Client: The target is a light-independent protochlorophyllide reductase subunit B-like C-terminal domain-containing protein from Pseudomonadota: MPEKQLETAGAEAGDTATLDAPTDAPTWTPDAEQELKKIPFFVRGKVKRNTERFAQARGDREITVETLYDAKAHYSA

The starting nanobody is: QVQLQESGGGLVQPGGSLRLSCAASGFTSSIVQMRWYRQAPGEEREFVAFIFRSSGRTNYADSVKGRFTISRDNGKNTLYLQMNSLKPEDTAVYFCVAFLRPFKESWGQGTQVTVSS

Where do they meet?

Consultant: At a mostly helical site. The target offers a hydrophobic patch of Ile39, Val47, Leu68 and Tyr69, with acidic Glu66 and Asp70 nearby. Numbering is sequential along each chain. Every structure and outcome here comes from comparing computed interfaces, not from measurement.

Client: What do Ser55Ala and Phe99Leu do? Binder Ser55 hydrogen-bonds to target Glu66, and Phe99 rests against target Tyr69, Lys72 and Ala73.

Consultant: The design ranks far lower than the start, with no reliable placement. Losing either the hydroxyl or the aromatic ring could be responsible.

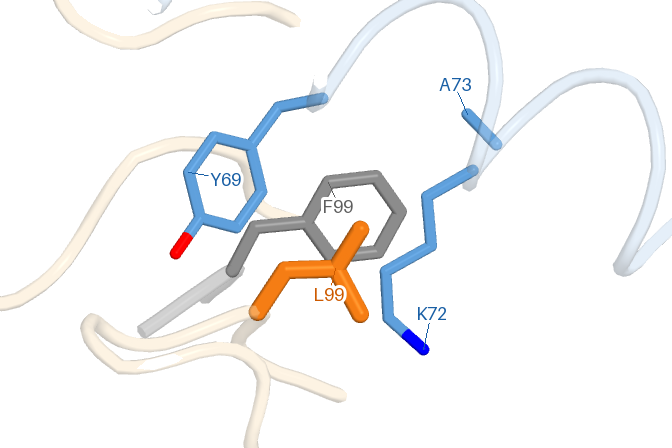
Phe99Leu beside target Tyr69, Lys72 and Ala73, with the old side chain gray, the new one orange and target residues blue. Dashes in these pictures mark polar contacts in a single prediction; the discussion ignores those that don't recur across predictions.

Client: And Val32Leu with Phe103Ile? Binder Val32 touches target Tyr69, while Phe103 covers the hydrophobic patch and makes backbone hydrogen bonds with target Tyr69 and Lys72.

Consultant: The predicted effect is strongly negative. The binding geometry is uncertain, though either mutation might disturb packing around Tyr69.

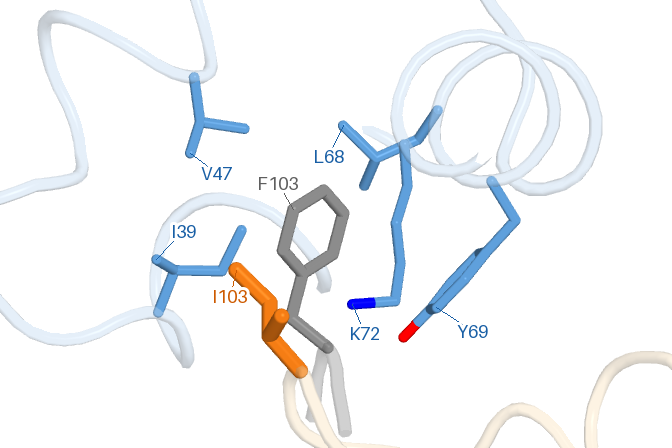
Phe103Ile overlaid on the earlier pose, with target Ile39, Val47, Leu68 and Tyr69.

Client: What about Gln33Met and Phe52His? Binder Gln33 grazes target Asp70, and Phe52 lies against target Glu66 and Asp70.

Consultant: This ranks higher and becomes the running best. Met33 meets target Tyr69, His52 stays against Glu66 while hydrogen-bonding to Asp70, and binder Arg35 now reaches target Ala73. Methionine plausibly suits the aromatic surface, and histidine the acidic one.

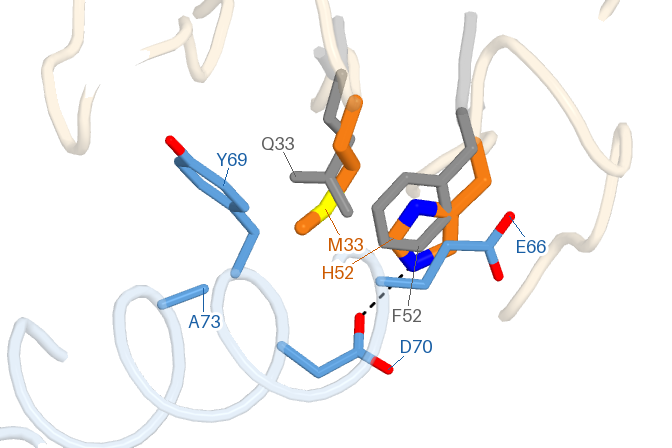
Phe52His and Gln33Met with target Glu66, Tyr69, Asp70 and Ala73.

Client: And Ser54Lys, where the binder's serine has no stable target contact?

Consultant: It is expected to enhance affinity and joins the running best. Lysine makes no lasting contact either, so contacts don't explain the gain. Longer-range attraction to the acidic patch is one possibility.

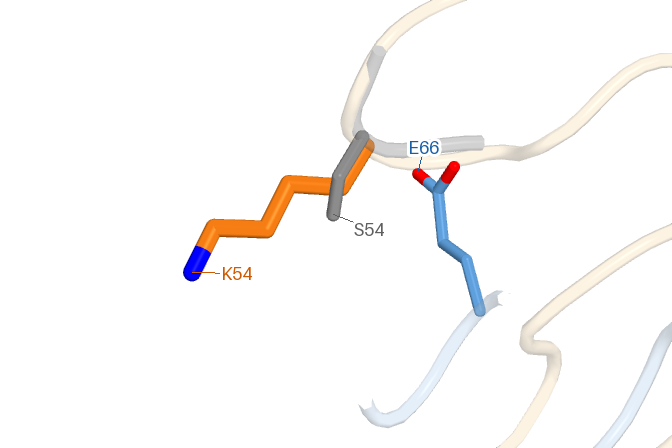
Ser54Lys with target Glu66.

Client: What of reverting with Met33Gln and His52Phe? The current residues contact target Tyr69, Glu66 and Asp70.

Consultant: That ranks far below the running best. Phe52 touches all three but offers no hydrogen bond, and Gln33 only skims Asp70. Binder Arg35 loses target Ala73, and binder Leu100 loses its backbone bond to Tyr69. These losses probably add up.

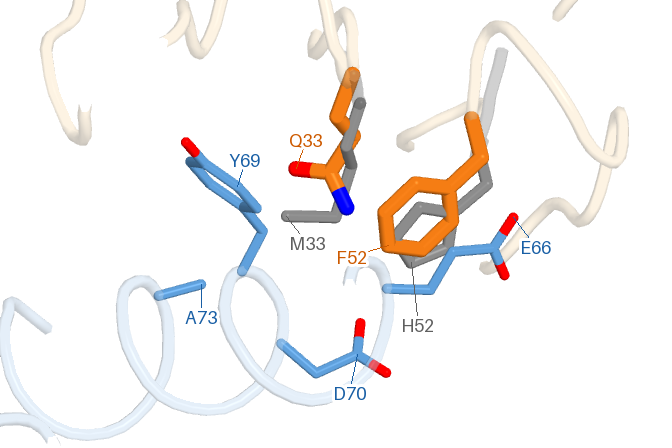
His52Phe and Met33Gln with target Glu66, Tyr69, Asp70 and Ala73.

Client: How does Arg57Val fare? Binder Arg57 forms salt bridges with target Glu66 and Asp70, close to the target's like-charged Arg58.

Consultant: It is expected to reduce affinity sharply, and no dependable complex emerges. The salt bridges apparently outweigh any repulsion from Arg58.

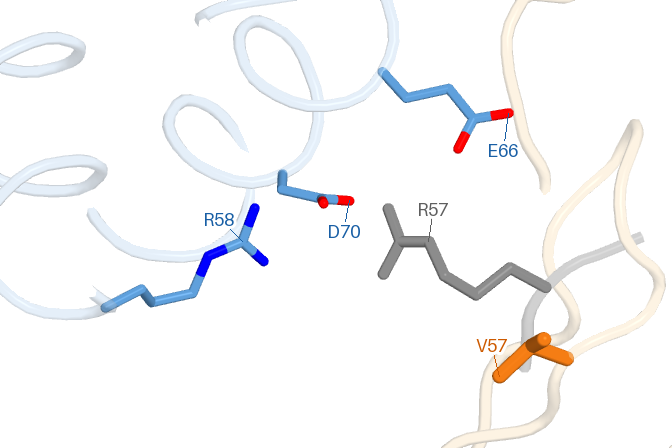
Arg57Val overlaid on the earlier pose, with target Arg58, Glu66 and Asp70.

Client: And Met33Tyr with Phe103Gln? Both original residues touch target Tyr69, and Phe103 spans the hydrophobic patch.

Consultant: The design ranks much lower and has no trustworthy pose. Glutamine may be too polar for the patch, or tyrosine too bulky at 33.

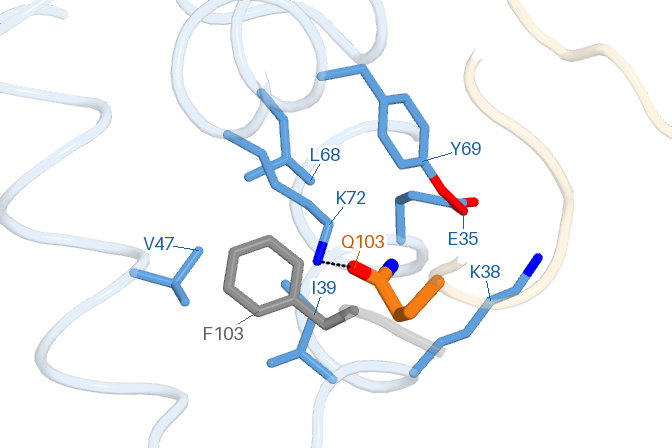
Phe103Gln with target Ile39, Val47, Leu68 and Tyr69.

Client: What about His52Arg and Leu100His? Binder His52 hydrogen-bonds to target Asp70, and Leu100 has a backbone bond to target Tyr69.

Consultant: The predicted effect is negative. Arg52 forms salt bridges with target Glu66 and Asp70 but approaches target Arg58, while binder Ser55 and Arg57 lose their bonds to Glu66. His100 hardly reaches Tyr69. The added arginine may simply compete with existing partners.

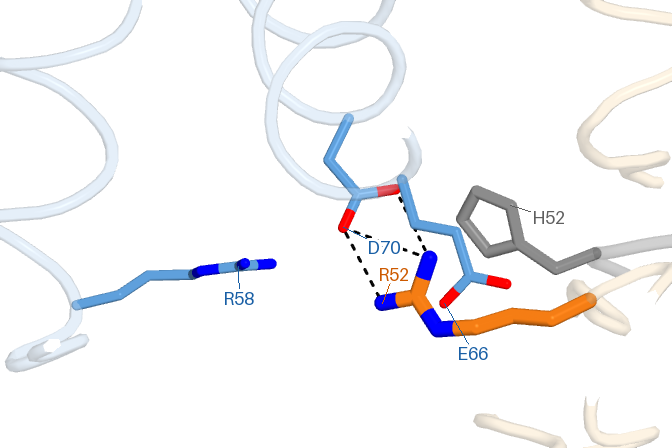
His52Arg with target Arg58, Glu66 and Asp70.

Client: And Phe99Glu with Phe103Asp? The first ring lies on target Lys72 and Ala73, the second on the hydrophobic patch.

Consultant: A large reduction in affinity is expected. The pose is unresolved, but burying carboxylates on nonpolar surface is probably costly, even near Lys72.

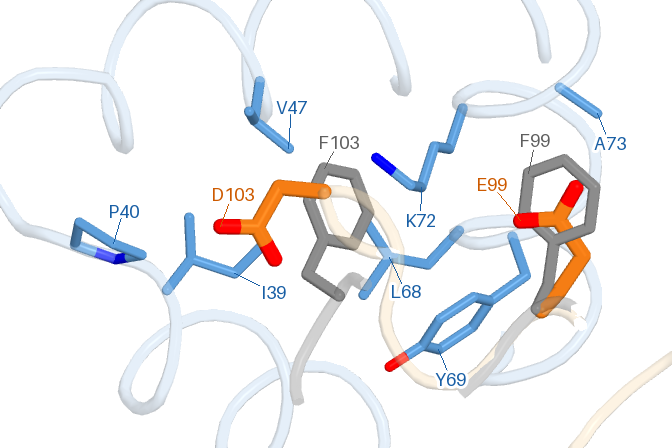
Phe103Asp and Phe99Glu overlaid on the earlier pose, with target Ile39, Tyr69, Lys72 and Ala73.

Client: How about Phe103Trp alone, on that same patch?

Consultant: It ranks lower. Tryptophan keeps the same partners, but binder Met33 loses contact with target Tyr69 as binder Phe99 gains it. The larger ring seems to shift the surrounding packing.

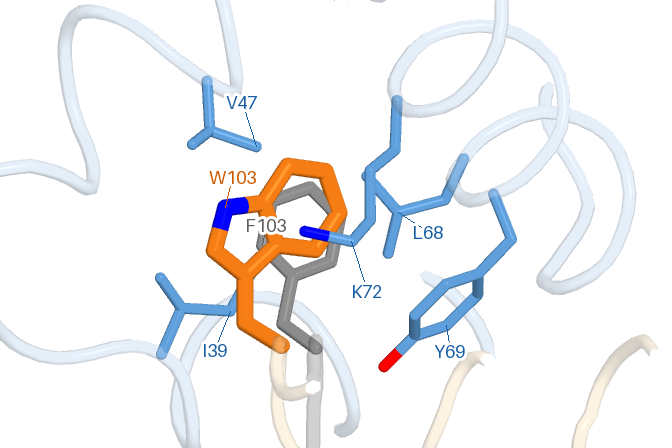
Phe103Trp with target Ile39, Val47, Leu68, Tyr69 and Lys72.

Client: What do Met33Ile and Arg35Trp do? The old residues touch target Tyr69 and Ala73, respectively.

Consultant: Their predicted effect is heavily negative, leaving the nanobody without a clear position. Branching at 33 or bulk at 35 could crowd the target helix.

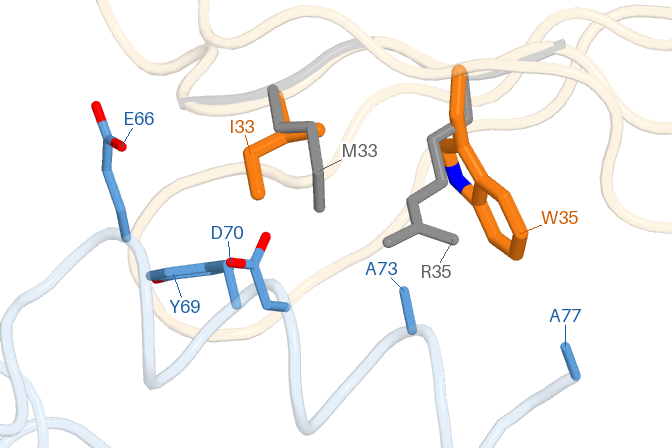
Met33Ile and Arg35Trp overlaid on the earlier pose, with target Tyr69, Asp70 and Ala73.

Client: And Phe103Thr with Glu105Ser? Binder Phe103 sits on the hydrophobic patch, and Glu105 forms a salt bridge with target Lys72.

Consultant: This design ranks far lower, with no convincing arrangement. It gives up both a ring and a charge pair, and their costs can't be separated.

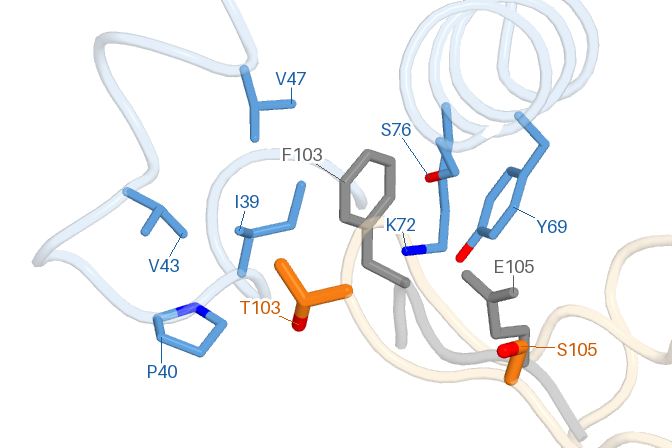
Phe103Thr and Glu105Ser overlaid on the earlier pose, with target Ile39, Val47, Lys72 and Ser76.

Client: What about Val32Phe, where the valine leans on target Tyr69?

Consultant: That is expected to reduce affinity greatly. No reliable pose shows why, but the space beside Tyr69 may fit only a small side chain.

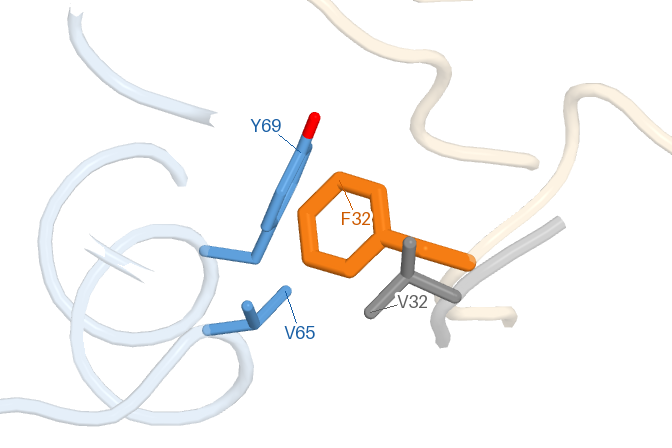
Val32Phe overlaid on the earlier pose, with target Val65 and Tyr69.

Client: And Arg35Lys with Phe103Ile, changing the residues on target Ala73 and the hydrophobic patch?

Consultant: The pair ranks much lower, and its contacts are uncertain. Both designs containing Ile103 fare badly, hinting that hydrophobicity alone is insufficient, though each carries another mutation.

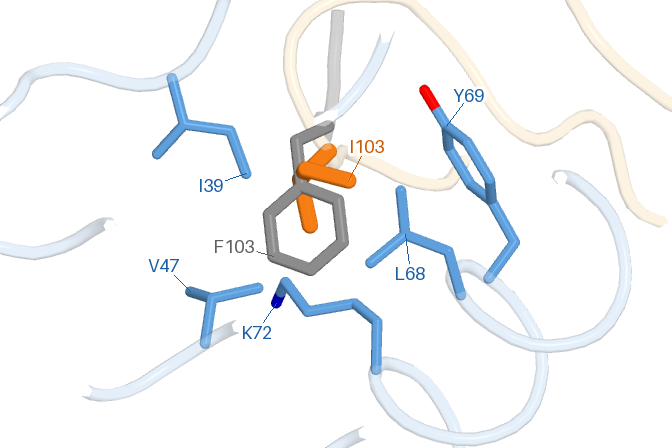
Phe103Ile with target Ile39, Val47, Leu68, Tyr69 and Lys72.

Client: How does Lys104Arg do? Binder Lys104 only brushes target Tyr69 and Lys72.

Consultant: The predicted effect is strongly negative, with no settled complex. The charge is preserved, and such light contacts don't explain the drop.

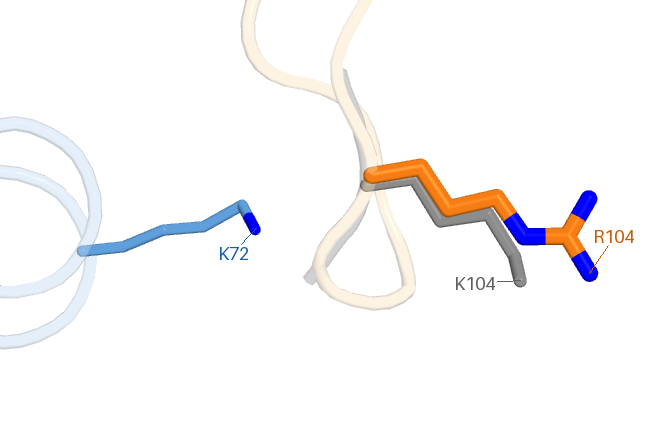
Lys104Arg with target Lys72.

Client: What about His52Phe alone? The histidine touches target Glu66 and hydrogen-bonds to Asp70.

Consultant: It ranks lower. Phenylalanine contacts both acids without the hydrogen bond, which suggests that bond matters. The drop is smaller than when Met33Gln accompanies it, so binder Met33 probably contributes too.

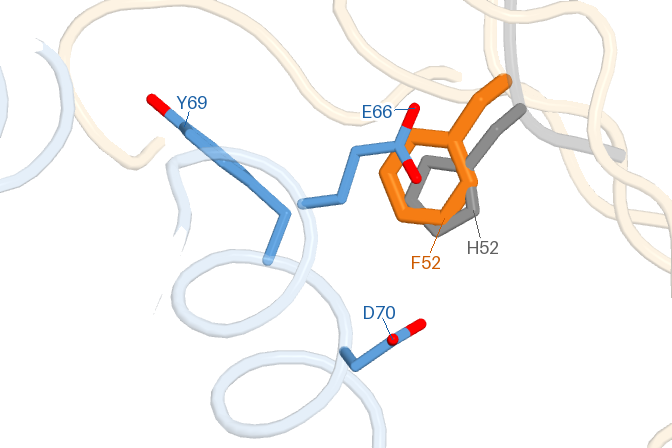
His52Phe with target Glu66, Tyr69 and Asp70.

Client: And Phe99Asp with Phe103Lys, replacing the rings on target Ala73 and the hydrophobic patch?

Consultant: These are expected to reduce affinity substantially, and no credible pose remains. Charges likely suit this surface poorly, and Lys103 might also repel target Lys72.

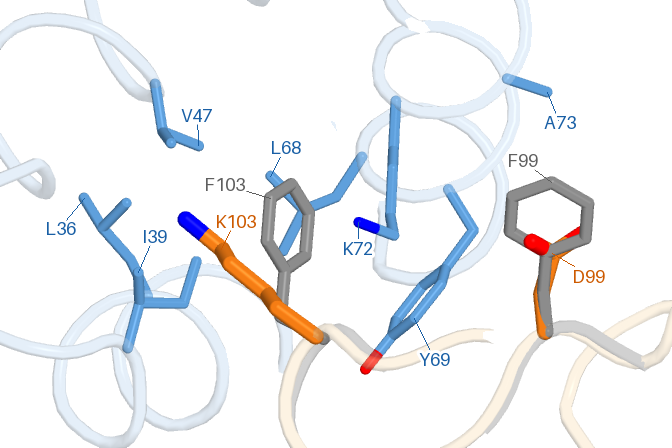
Phe103Lys and Phe99Asp overlaid on the earlier pose, with target Ile39, Tyr69, Lys72 and Ala73.

Client: What of Arg53Leu and Leu100Phe? Binder Arg53 has no persistent target contact, and Leu100 has its backbone bond to target Tyr69.

Consultant: The predicted effect is positive, and both enter the running best. Leu53 also lacks a steady contact, and Phe100 only grazes Tyr69. Binder Glu105 trades its salt bridge with target Lys72 for a hydrogen bond to target Ser76, while binder Pro102 leaves target Lys38. These contacts don't readily explain the gain; altered loop shape might.

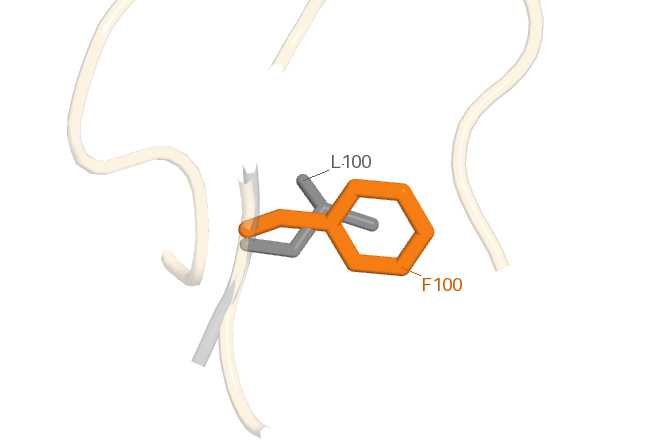
Leu100Phe, with no target residue close enough to draw.

Client: And Ser55Pro with Arg101Lys? Binder Ser55 hydrogen-bonds to target Glu66, and Arg101 rests against target Glu35.

Consultant: The design ranks lower. Lys101 gains a salt bridge with Glu35, but Pro55 scarcely meets Glu66. The lost hydrogen bond or proline's rigid backbone may outweigh the new pairing.

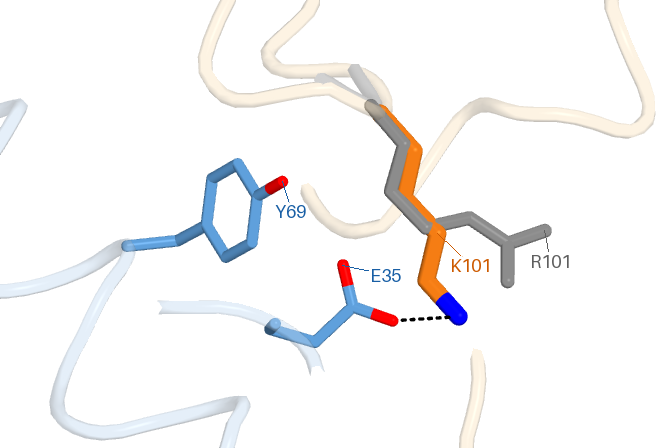
Arg101Lys with target Glu35 and Tyr69.

Client: Which design is best overall?

Consultant: The one carrying Gln33Met, Phe52His, Arg53Leu, Ser54Lys and Leu100Phe. It ranks far higher than the start and has a confidently predicted interface: QVQLQESGGGLVQPGGSLRLSCAASGFTSSIVMMRWYRQAPGEEREFVAFIHLKSGRTNYADSVKGRFTISRDNGKNTLYLQMNSLKPEDTAVYFCVAFFRPFKESWGQGTQVTVSS

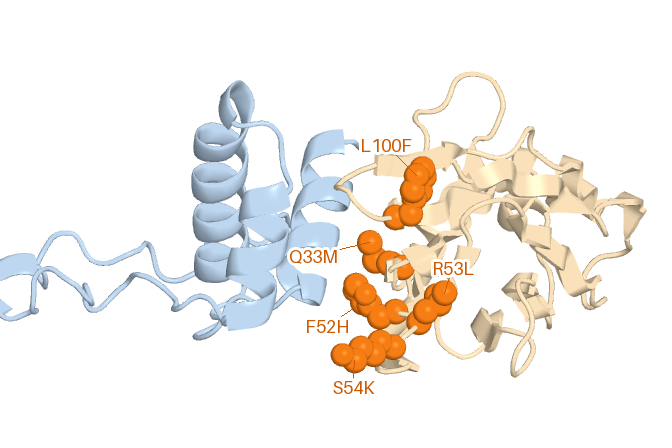
The final complex, with the target pale blue, the binder pale orange and side chains that differ from the start as orange spheres.

Client: So what does this target want from a binder?

Consultant: On the hydrophobic patch, the predictions favor binder Phe103, even over tryptophan. They favor compact Val32 and flexible Met33 against target Tyr69. Binder Phe99 and Arg35 appear worth keeping on target Ala73, though neither is ever mutated alone.

At target Glu66 and Asp70, they favor the binder's positive Arg57 and hydrogen-bonding His52, probably with Ser55. Binder Lys54, Lys104 and the Leu53 and Phe100 pair are also preferred, for reasons the contacts leave open.

They argue against bulk at binder position 32, losing the charge at 57, phenylalanine at 52 and arginine at 104. Paired mutations also caution against arginine at 52, acids at 99, and smaller, polar or charged side chains at 103.